Substitutions in a minibinder against a YbhB/YbcL family protein

Our target was a YbhB/YbcL family Raf kinase inhibitor-like protein from Hyphomicrobiales.

Target sequence: MAFTLTSPAFANGALLPSRYARHGENLSPPLAWSNPPPDTRSFVLILEDPDAPAPSFRHWVIYDIPHERRHLPEGGSSGAAVEGLPHAVNGFRNAHYDGPAPPPGDPPHTYRFRLLALGIAHLGLDGQPSAAQVWDVARENILSEAELTATFRR

Starting binder: HKYRTIIYVIPKDEKQKKELEKLFKKFNLEVDFQDNIFFYDGLLTKEEVKKVYKALKELGAWFIMDVED

Nothing was measured in a lab: every structure and every outcome was a computed prediction.

The first mutant carried F63->D. Applied to the starting binder, our initial template, it strongly disfavored predicted binding. F63, on the binder's fourth strand, had rested against target P103, whereas with aspartate the binder could not be placed reliably. A charged group presumably made a poor partner for the nonpolar proline ring.

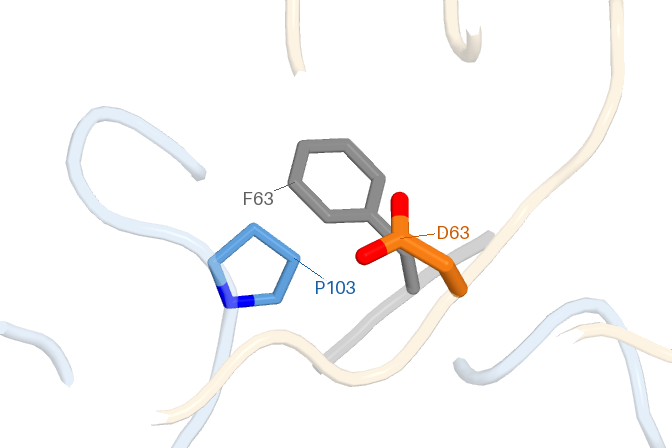
Binder F63->D beside target P103, with the old side chain gray, the new one orange and the target blue. Here and below, any dashes link polar atoms that lie close in one sampled model; only those that persist from model to model count as bonds in the text.

Next came Y8->D, on the first strand: predicted binding deteriorated sharply versus the template. The tyrosine had lain against target F57 and F92, and without it no trustworthy binding position emerged. Those two phenylalanines probably needed a nonpolar neighbor.

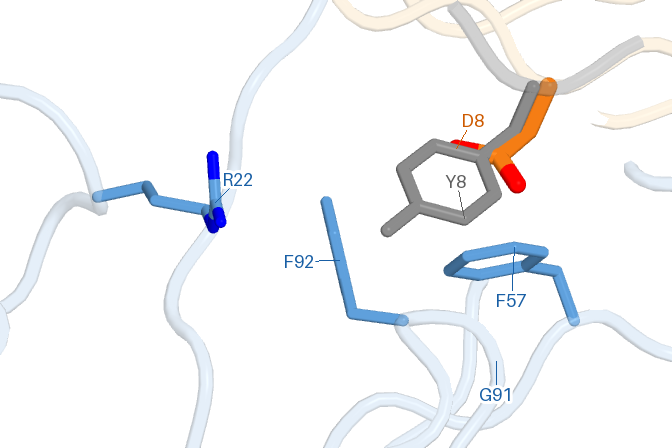
Binder Y8->D with target R22, F57, G91 and F92.

By the model's reckoning, the mutant combining E30->P and V67->I was a stronger binder, and it became the template. Loop position 30 made no lasting target contact before or after. On the fourth strand, V67 had only grazed target H23, while I67 met target P104 and hydrogen-bonded through its backbone to target R154. Since the substitutions arrived together, neither could take the credit alone.

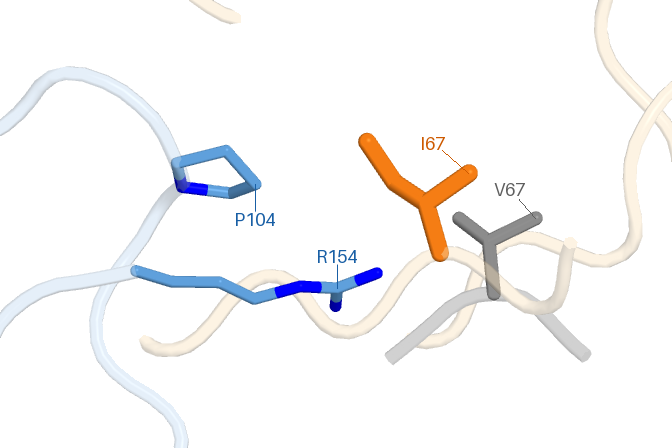
Binder V67->I with target P104 and R154.

With Y8->F, predicted engagement of the target intensified, and the substitution was carried forward. The ring still lay against target F57 and F92, and binder F39 picked up contact with target R93. Taken with the aspartate result, this suggested that the patch suited an aromatic ring, preferably without a polar hydroxyl.

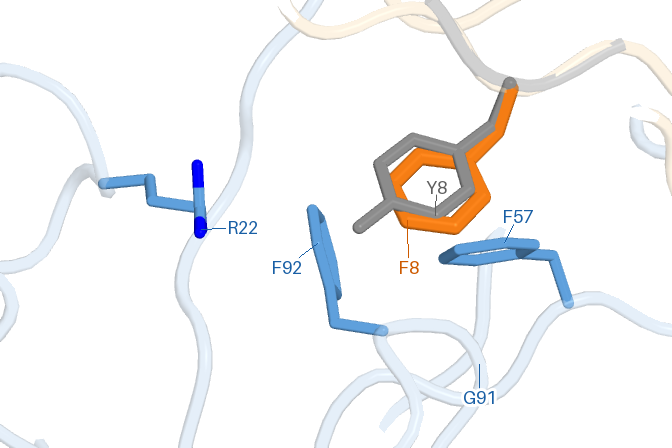
Binder Y8->F with target R22, F57, G91 and F92.

Applied to that template, Y53->E in the second helix strongly disfavored modelled binding. The tyrosine had leaned on target P103 and hydrogen-bonded to target D106, but glutamate merely brushed target P104. A backbone hydrogen bond between binder M65 and target A101 also disappeared. Losing the ring and bringing a negative charge near the target's aspartate may both have hurt.

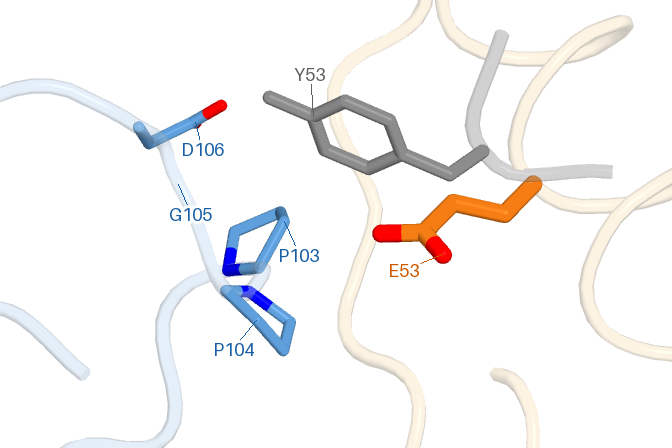
Binder Y53->E with target P103, P104, G105 and D106.

Then D32->N with F63->T: computed binding deteriorated versus the template. On the binder's second strand, the salt bridge from position 32 to target R93 gave way to a hydrogen bond, while T63 still touched target P103. The cost could have come from the missing charge, the smaller surface against the proline, or both.

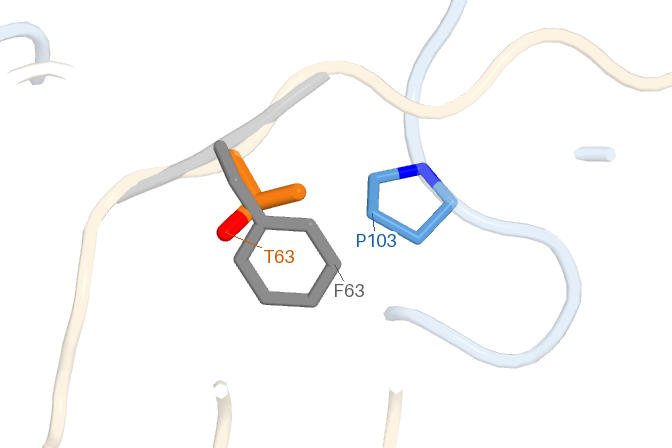
Binder F63->T with target P103.

The I6->E mutant was predicted to be a stronger binder than the template, and replaced it. This first-strand isoleucine had hardly reached target R22, whereas glutamate formed a salt bridge with it. Binder I37 also gained contact with target G91. The likely benefit was that an underused nonpolar position now complemented a positive charge.

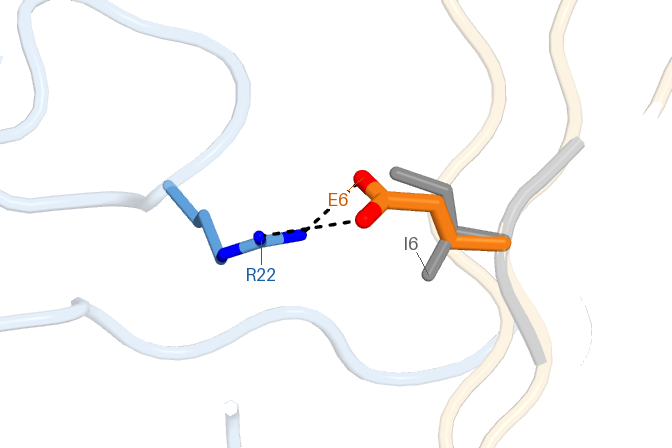
Binder I6->E with target R22.

With the reversion I67->V, modelled engagement persisted essentially unchanged, and the template kept I67. Both residues touched target P104 and made the backbone hydrogen bond to target R154. The extra carbon seemed dispensable here, hinting that binder P30 had contributed to the earlier gain, though no contact explained how.

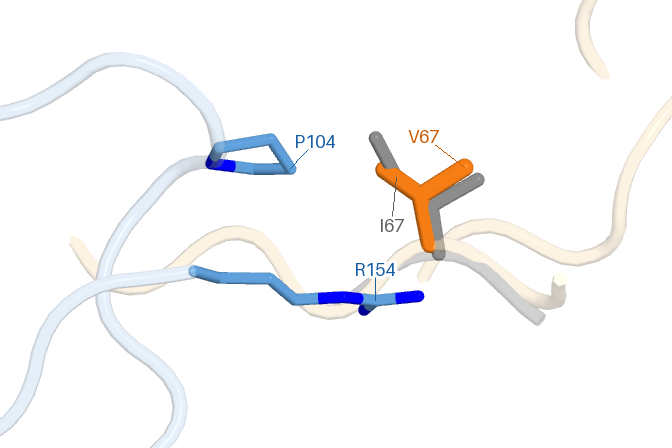
Binder I67->V with target P104 and R154.

Introducing F63->G strongly disfavored predicted binding. Glycine had no stable contact where the ring had met target P103, and binder M65 lost both its contact with that proline and its backbone bond to target A101. Removing the side chain may have loosened this whole stretch of strand.

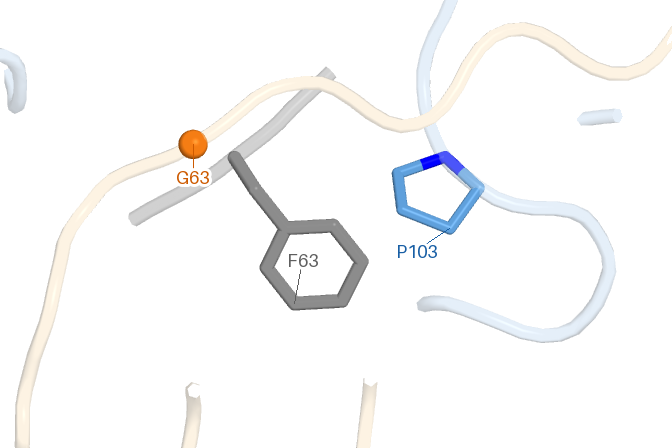
Binder F63->G with target P103.

For I10->V with D66->E, predicted binding fell below the template's. In its loop, V10 kept the isoleucine's contacts with target P53 and F57. On the fourth strand, D66 had formed salt bridges with target R22 and R154, but the longer glutamate kept only the one to R154. Binder F8 also slipped off target F57. The acid's reach may have mattered, although this pair could not separate that from the smaller residue at position 10.

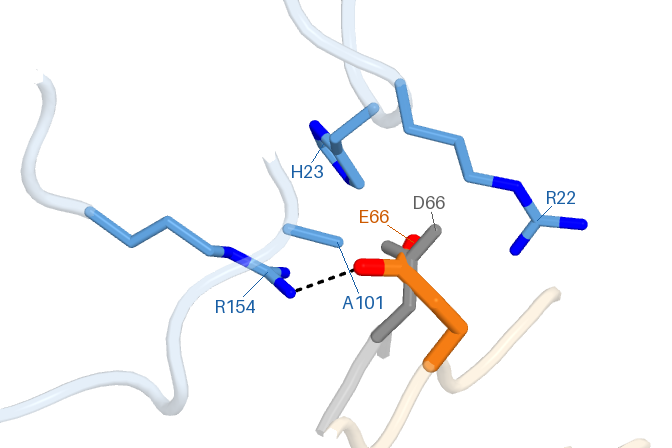
Binder D66->E with target R22, H23, A101 and R154.

By the model's reckoning, the Y53->F mutant was a far weaker binder than the template. The ring lay against target P103 and P104, but had no hydroxyl to offer target D106, and the backbone bond from binder M65 to target A101 was lost again. Together with the glutamate result, this suggested that the position needed the hydrogen bond that tyrosine could donate.

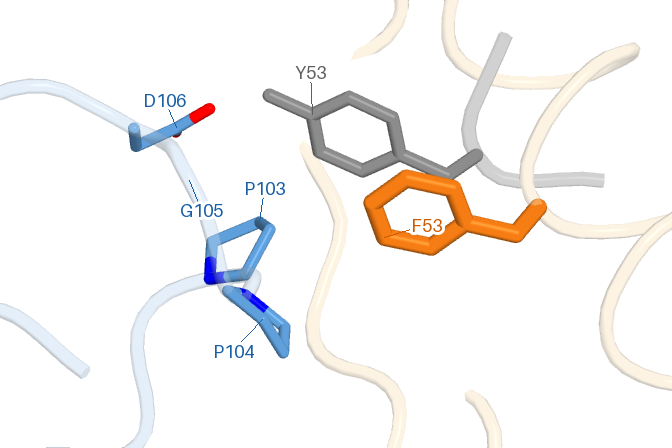
Binder Y53->F with target P103, P104, G105 and D106.

With D66->L, computed engagement waned. Leucine nestled against target R22 and F92, but gave up the salt bridges to target R22 and R154. Nonpolar contact apparently could not replace a negative charge between two arginines.

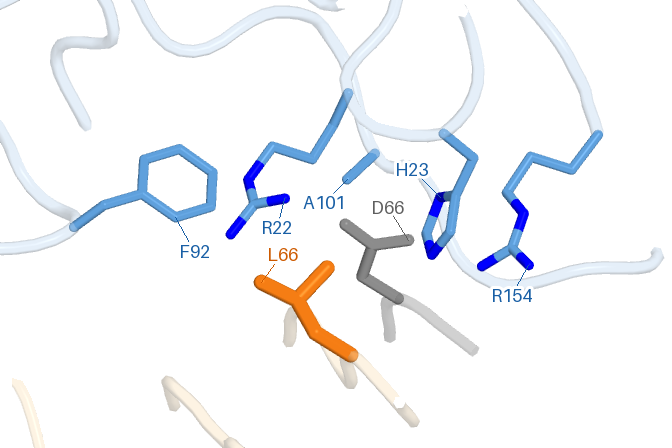
Binder D66->L with target R22, H23, F92, A101 and R154.

Applied together, D32->G and I64->Y strongly disfavored predicted binding. Glycine abolished the salt bridge to target R93. On the fourth strand, I64 had sat against target F57, F92 and A101. Tyrosine kept those contacts and added others, including hydrogen bonds to target D49, H59 and Y111, while binder W62 lost its own bond to target D49. The tyrosine may have competed with that tryptophan, but either substitution could have been responsible.

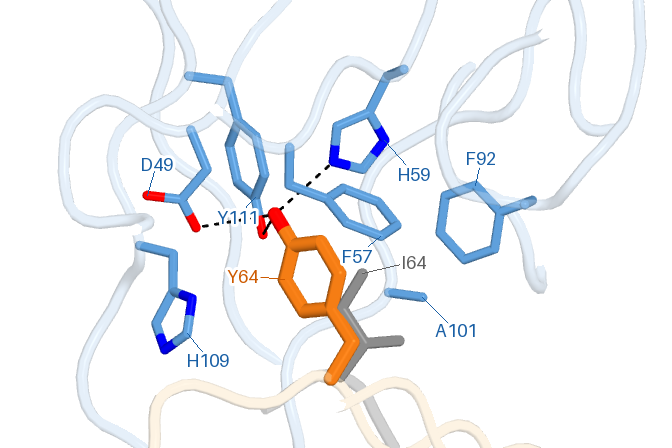
Binder I64->Y with target D49, F57, H59, F92, A101 and Y111.

Then I64->S: modelled binding deteriorated versus the template. Serine still reached target A101, but neither of the target's phenylalanines, F57 and F92. It was probably too small and polar to cover them.

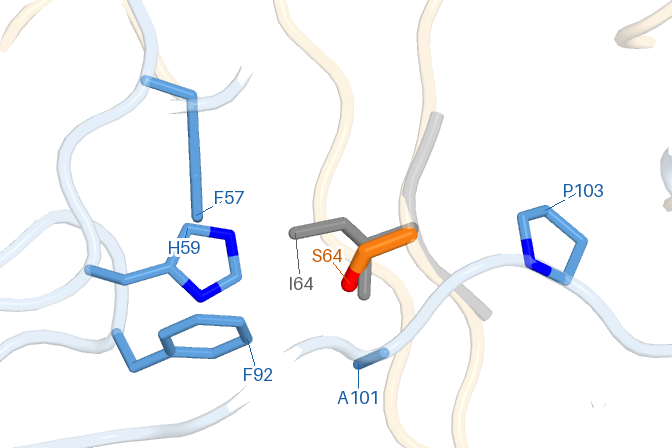
Binder I64->S with target F57, H59, F92, A101 and P103.

The mutant carrying I64->P and E68->W was predicted to bind more weakly than the template. Proline held on to target F57 and F92 but lost A101. In the binder's tail, tryptophan met target H23 where glutamate had made no steady contact, and binder D69 lost its salt bridge to target R154. Proline may have strained the strand, though its effect was not isolated.

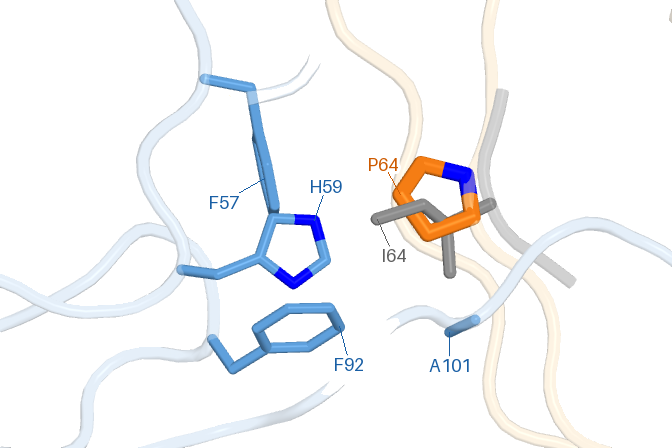
Binder I64->P with target F57, H59, F92 and A101.

With I64->F, predicted engagement waned sharply. The ring touched target F92 and A101 but lost F57. Binder W62 gave up its hydrogen bond to target D49, and binder Y53 came away from target P103 and D106. As with tyrosine here, a bulky ring seemed to disturb the surrounding fit.

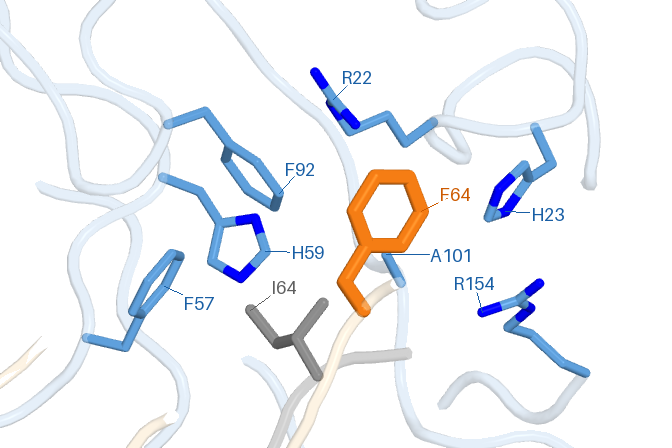
Binder I64->F with target residues including F57, H59, F92 and A101.

The best design overall therefore carried I6->E, Y8->F, E30->P and V67->I. Its predicted binding was far better than the starting binder's, and its interface was modelled with confidence.

Final binder: HKYRTEIFVIPKDEKQKKELEKLFKKFNLPVDFQDNIFFYDGLLTKEEVKKVYKALKELGAWFIMDIED

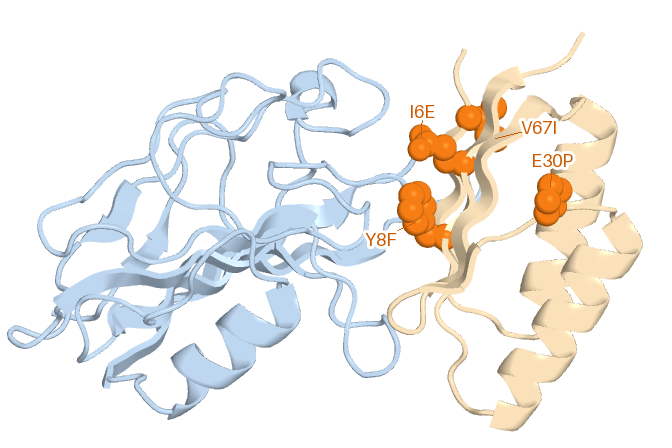
The final complex, with the target pale blue, the binder pale orange and the side chains that differ from the start as orange spheres.

So what did this target want from a binder? Against its F57 and F92, the predictions favored nonpolar side chains of fitting size: phenylalanine at binder position 8 and isoleucine at 64. Along the target's proline-rich loop, they favored phenylalanine at binder position 63 and tyrosine at 53, with both rings on target P103 and the hydroxyl bonded to target D106. Binder W62 and the backbone of M65 also sat in the interface, though neither residue was varied.

Around that core, the predictions favored acids facing the target's arginines: binder E6 for R22, binder D66 for both R22 and R154, and, less certainly, binder D32 for R93. The binder changes they argued against were aspartate at 8 or 63, glycine at 63, losing the hydroxyl at 53 or the charge at 66, and either a small polar residue or a bulky aromatic one at 64.